The starting design is an 84-residue helical minibinder that sits against a mostly helical face of an ArsR family transcriptional regulator from Micrococcaceae.

Target sequence: MTAIFSMTPLRAEILRHLSISGGGVTSGDIGRALSVNYRTVGRHLALLEELGIVEANATEQRQGVHVRYRLNTENMKSAERALAKYLHGK

Starting design: QNLRNLSREEKIRRAYYAILLIALGPSHEQIKEMARGYRGYSKEEIKALLEEAAEEAKDPKLKKFYKIAIPEAVEVISEALKAQ

All structures and binding effects here are computed, not measured.

Binder helix 1 lays R13, R14, Y17, L20 and L24 along the target from M76 to K90. On helix 4, L62 meets target A82, F65 and I68 gather around target L51, and E72 forms a salt bridge with target R11. Between these helices, binder P26, H28 and I31 cover target F5 and T8. Each round alters the best design so far, initially this one.

Round 1 makes the replacements L21->V and A69->V, and the variant is predicted to associate far less readily. The original residues, on helices 1 and 4, only graze target L83 and L51, and the variant has no reliable placement. Valine's poor fit to helices may matter more than either contact.

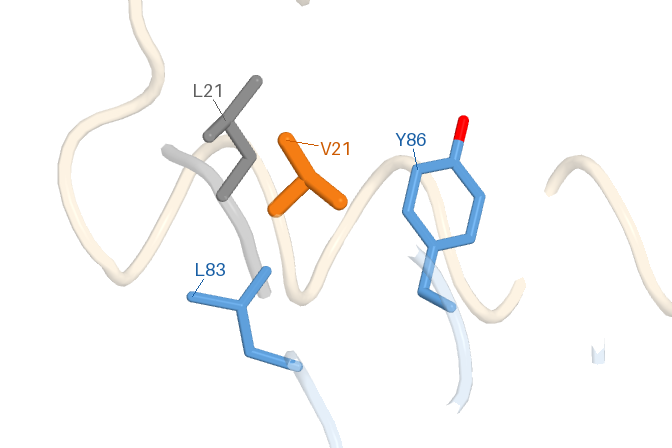
L21->V near target L83 and Y86, with the old side chain gray, the new one orange and target residues blue. These views use one predicted model apiece and draw its polar contacts as dashes; the text counts only contacts that most of the models share.

With R13->I and Y17->L in round 2, predicted binding worsens sharply. Binder R13 lay against target Y86 and K90, and Y17 against target L83, Y86 and L87. No dependable complex emerges, perhaps because the shorter side chains cover this patch poorly.

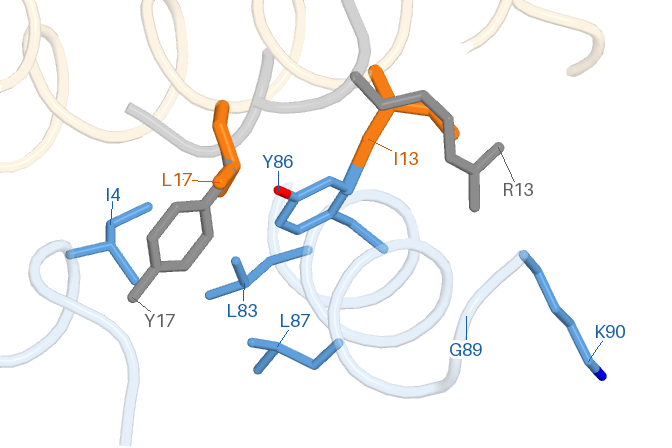
Y17->L and R13->I with target L83, Y86, L87 and K90.

In round 3, Y17->M and F65->V severely compromise predicted affinity. Both remove aromatic rings, with F65 having rested on target L51, I53 and A79. The new arrangement is uncertain, and either loss of hydrophobic surface could be responsible.

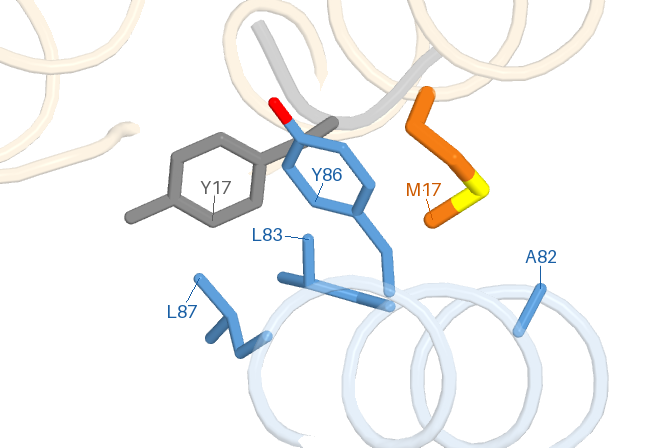
Y17->M beside target A82, L83, Y86 and L87.

Round 4 brings A69->S and E72->D, a variant expected to associate far less readily. Binder E72 reached target R11 and L47, which the shorter aspartate may fail to do, while serine puts a polar group near target L51. Without a trustworthy placement, both explanations are tentative.

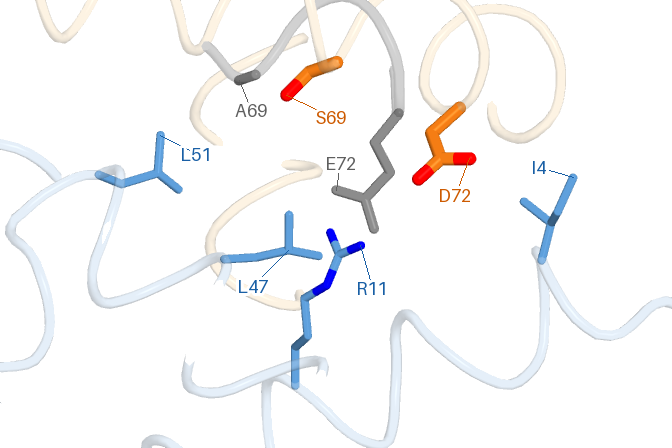
E72->D and A69->S with target I4, R11, L47 and L51.

With Y17->K and I68->V in round 5, predicted binding improves. Lysine gives up target L83 but still lies along Y86 and L87, and hydrogen-bonds to the backbone of G89. Binder V68 stays on target E50 and L51. Binder Y16 and L20 pick up target Y86 as R14 releases it, and binder L21 settles on target L83. The gain may reflect this repacking, and both replacements carry forward.

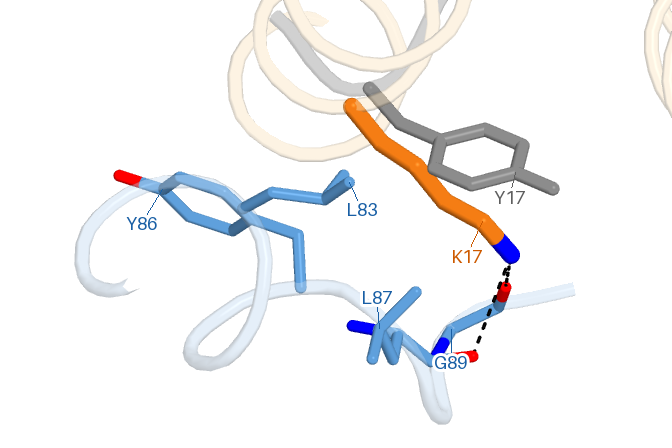
Y17->K among target L83, Y86, L87 and G89.

In round 6, K61->F and V68->I boost predicted affinity. On helix 4, position 61 trades a hydrogen bond to target N75 for a ring resting on N75 and S78, plausibly burying more surface. The restored I68 keeps the same partners. Binder L20 gains target A79 as F65 leaves it, and binder L24 leaves target L83. Both replacements stay, though their shares of the gain are unresolved.

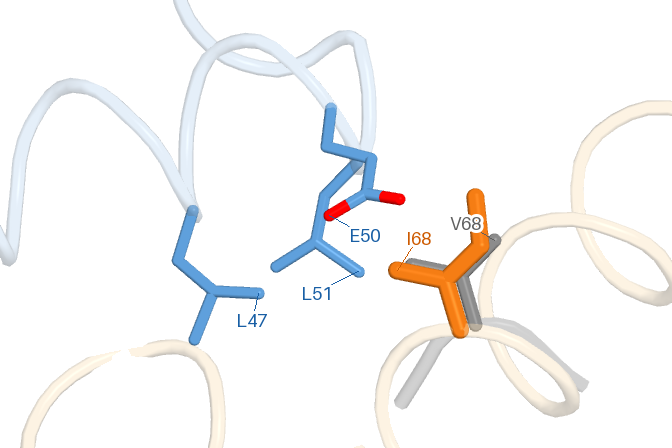
V68->I beside target L47, E50 and L51.

Round 7's variant, H28->E with S78->D, is predicted to associate about as readily as the best design so far. On helix 2, glutamate leans on target F5 as histidine did, and binder position 78 has no lasting target contact either way. Neither replacement is kept.

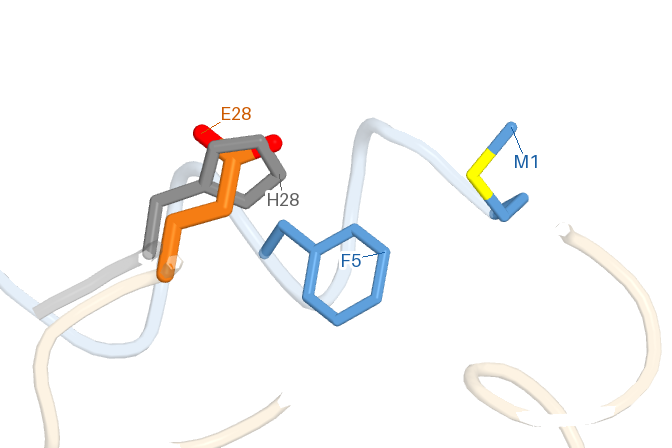
H28->E near target M1 and F5.

With I22->Q and F61->L in round 8, modelled binding worsens greatly, and both are dropped. Binder I22, on helix 1, only brushed target R11, whereas F61 covered target N75 and S78. The variant cannot be placed reliably. Losing the ring may hurt, or glutamine may disturb the binder's own packing.

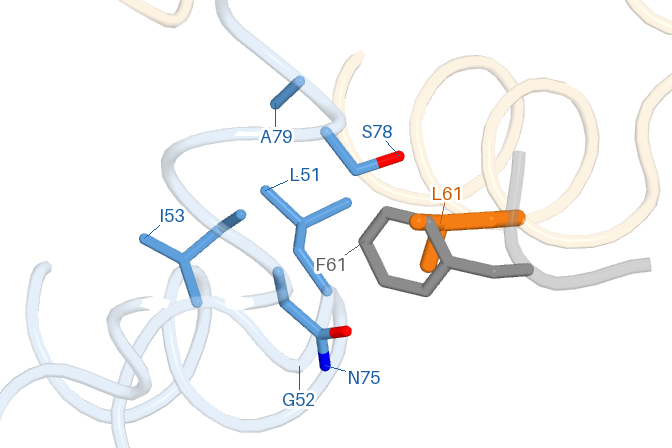
F61->L with target I53, N75, S78 and A79.

In round 9, R13->Q and K17->V compromise predicted affinity and are set aside. Glutamine retains target Y86, while valine gains target L83 but loses L87. Shorter reach at position 17 is a possible cause, as is the loss of positive charge at both sites.

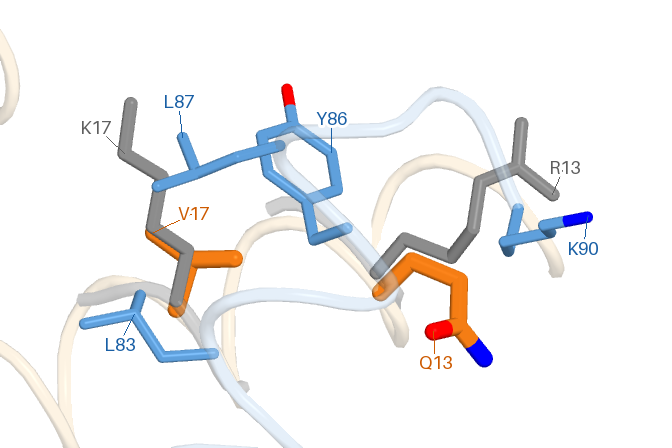
K17->V and R13->Q with target L83, Y86, L87 and K90.

Round 10 introduces K17->F and P26->G, and the variant is predicted to associate more readily. Phenylalanine adds target L83 to Y86 and L87, a hydrophobic group well suited to a ring. In the binder loop, proline's packing against target T8 becomes a backbone hydrogen bond, perhaps because glycine offers flexibility and an amide hydrogen. Either could contribute, and both carry forward.

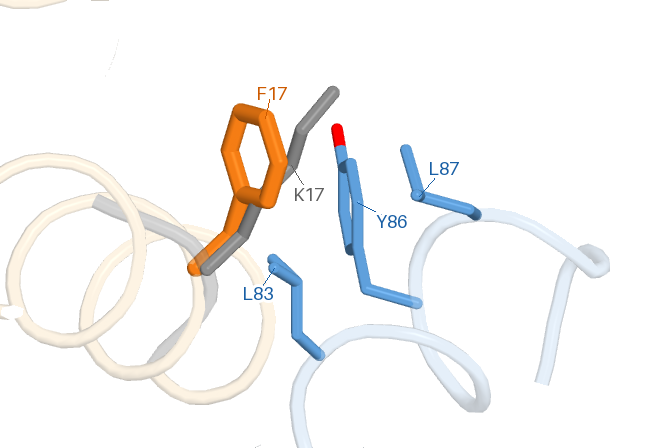
K17->F against target L83, Y86 and L87.

With F61->R and A69->Y in round 11, predicted binding worsens steeply, so neither stays. A charged chain replaces the ring on target N75 and S78, and tyrosine may crowd the space where alanine skimmed target L51. No credible complex is available to distinguish these effects.

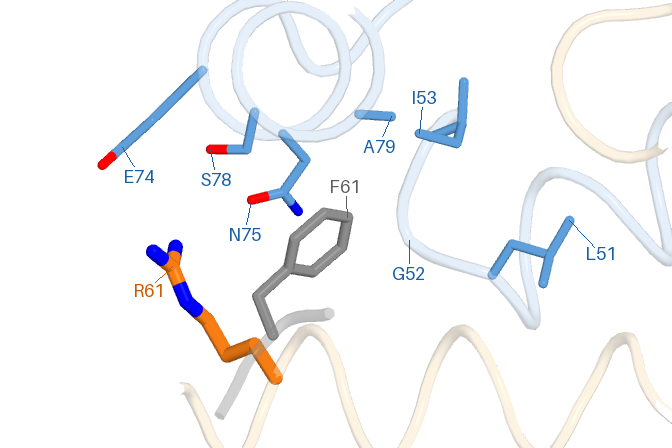
F61->R laid onto the earlier design's pose, near target E74, N75, S78 and A79.

In round 12, F17->Y and H28->K leave predicted affinity about level and are not adopted. Tyrosine covers the same target L83, Y86 and L87, and lysine stays on target F5, although binder R13 slips off target Y86. Position 28 appears to tolerate either charge.

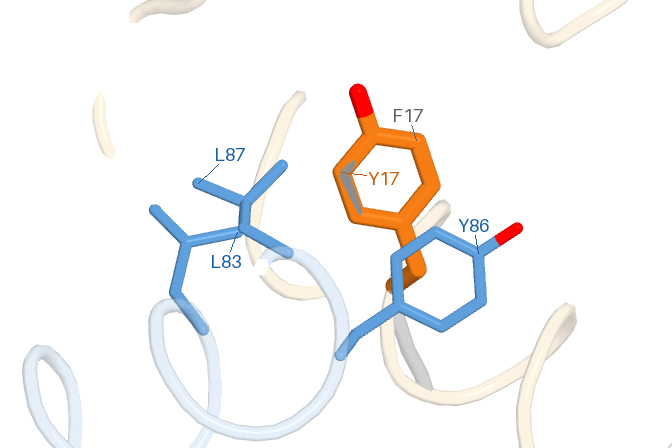
F17->Y beside target L83, Y86 and L87.

Round 13's variant, L62->I with V76->Y, is expected to associate less readily and is dropped. On helix 4, position 62 shifts from target A82 to S78, and position 76 loses its hold on target F5. Binder F65 regains target A79, apparently too little to compensate.

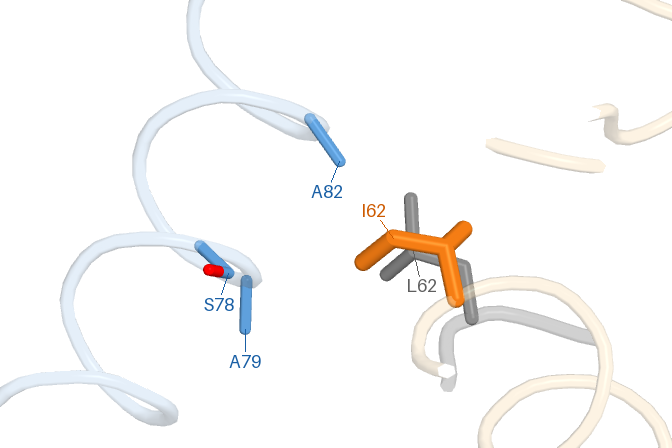
L62->I near target S78, A79 and A82.

With R14->I and A23->W in round 14, computed binding worsens greatly, and neither is kept. Isoleucine still touches target Y86 but loses the hydrogen bond. Tryptophan, on helix 1, keeps alanine's backbone bond to target R11 and adds packing against R11, L47 and L51. Binder L24 moves from target M76 to A79, and new backbone bonds form nearby. These contacts do not explain so large a decline.

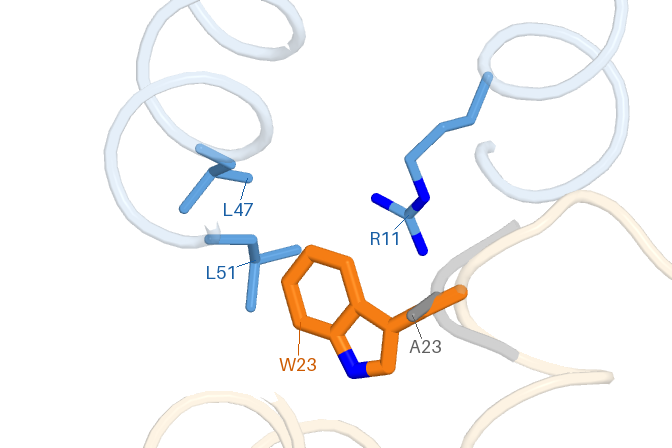
A23->W with target R11, L47 and L51.

In round 15, F17->L and F65->Y severely compromise predicted affinity and are discarded. The variant's position is uncertain. Leucine removes the ring from target L83, Y86 and L87, while tyrosine may push a hydroxyl against the nonpolar target L51 and I53.

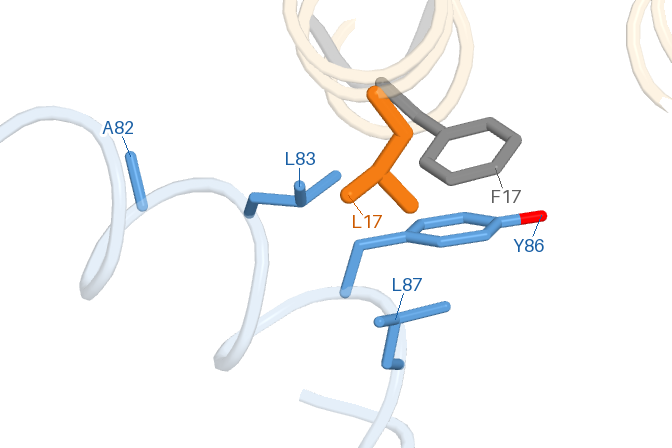
F17->L laid onto the earlier design's pose, with target A82, L83, Y86 and L87.

Round 16 pairs F17->L with L20->I, and the variant is predicted to associate less readily. Position 17 loses target L87 and position 20 loses target A79. Binder L24 swaps target M76 for L15, and binder F61 adds target G52. Neither replacement stays. The milder decline with the same F17->L suggests that F65->Y added to the harm in round 15.

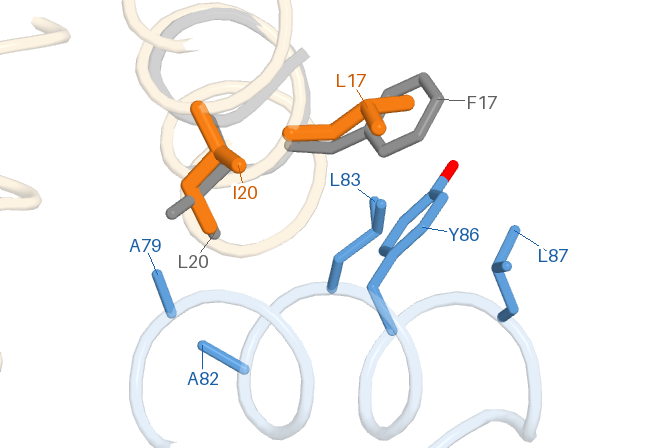
L20->I and F17->L along target A79, A82, L83, Y86 and L87.

With R14->G and F17->Y in round 17, predicted binding roughly holds, and the best design so far is unchanged. Tyrosine keeps the ring's partners, binder F61 adds target G52, and glycine gives up the hydrogen bond and nearly all contact with target Y86. R14 therefore looks dispensable, making A23->W the likelier, though unproven, problem in round 14.

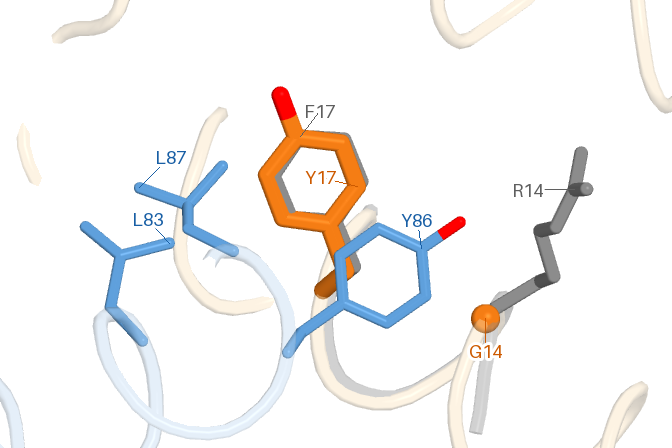
F17->Y and R14->G with target L83, Y86 and L87.

In round 18, F61->N and E72->F greatly compromise predicted affinity and are not kept. Asparagine leaves target S78 and scarcely reaches N75. Phenylalanine meets target L47 but forfeits contact with I4 and the R11 salt bridge. Binder L24 also loses target M76, while binder I22 gains a backbone bond to target R11. Either the lost ring or the lost charge pair could account for the decline.

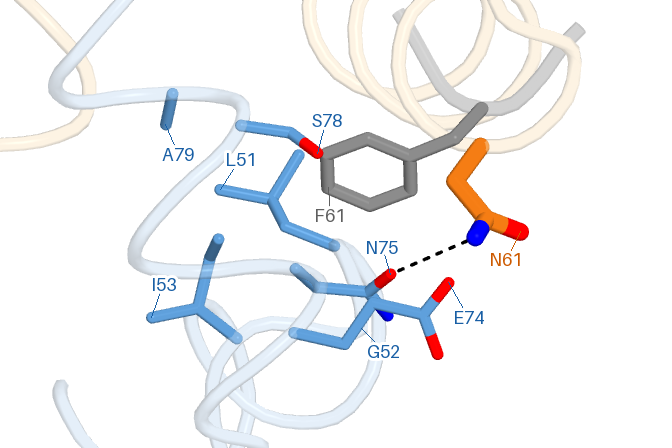
F61->N near target G52, N75, S78 and A79.

The best design overall comes from round 10. It differs from the start by Y17->F, P26->G and K61->F, and is predicted to bind far better, with a confidently modelled interface.

Final design: QNLRNLSREEKIRRAYFAILLIALGGSHEQIKEMARGYRGYSKEEIKALLEEAAEEAKDPFLKKFYKIAIPEAVEVISEALKAQ

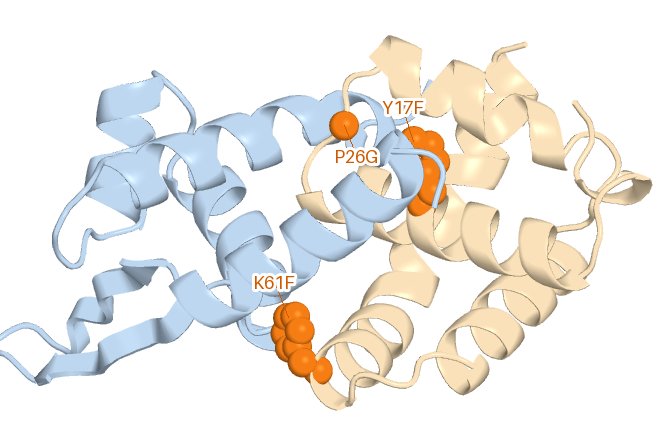
The whole final complex, with the target pale blue, the binder pale orange and side chains that differ from the start as orange spheres.

The predictions favor a binder that spans the target's hydrophobic patches with aromatic rings, although every preference is inferred from paired replacements. Position 17 does best with a side chain that reaches target L87 as well as Y86: phenylalanine and tyrosine look comparable, and lysine is workable. Phenylalanine is favored at 61, on target N75 and S78, and at 65, on target L51 and I53. Binder L20, L24, L62, I68 and V76 supply the surrounding nonpolar packing. The favored polar anchors are binder E72, paired with target R11, and G26, with its backbone bond to target T8.

Binder positions 28 and 78 appear permissive, and 14 accepts glycine. The predictions argue against leucine, valine or methionine at 17, removing the rings at 61 or 65, adding a hydroxyl at 65, and shortening or neutralizing E72. They also favor keeping binder A23 and A69 small and leaving L21 and I22 alone, even though their side chains contribute little direct contact.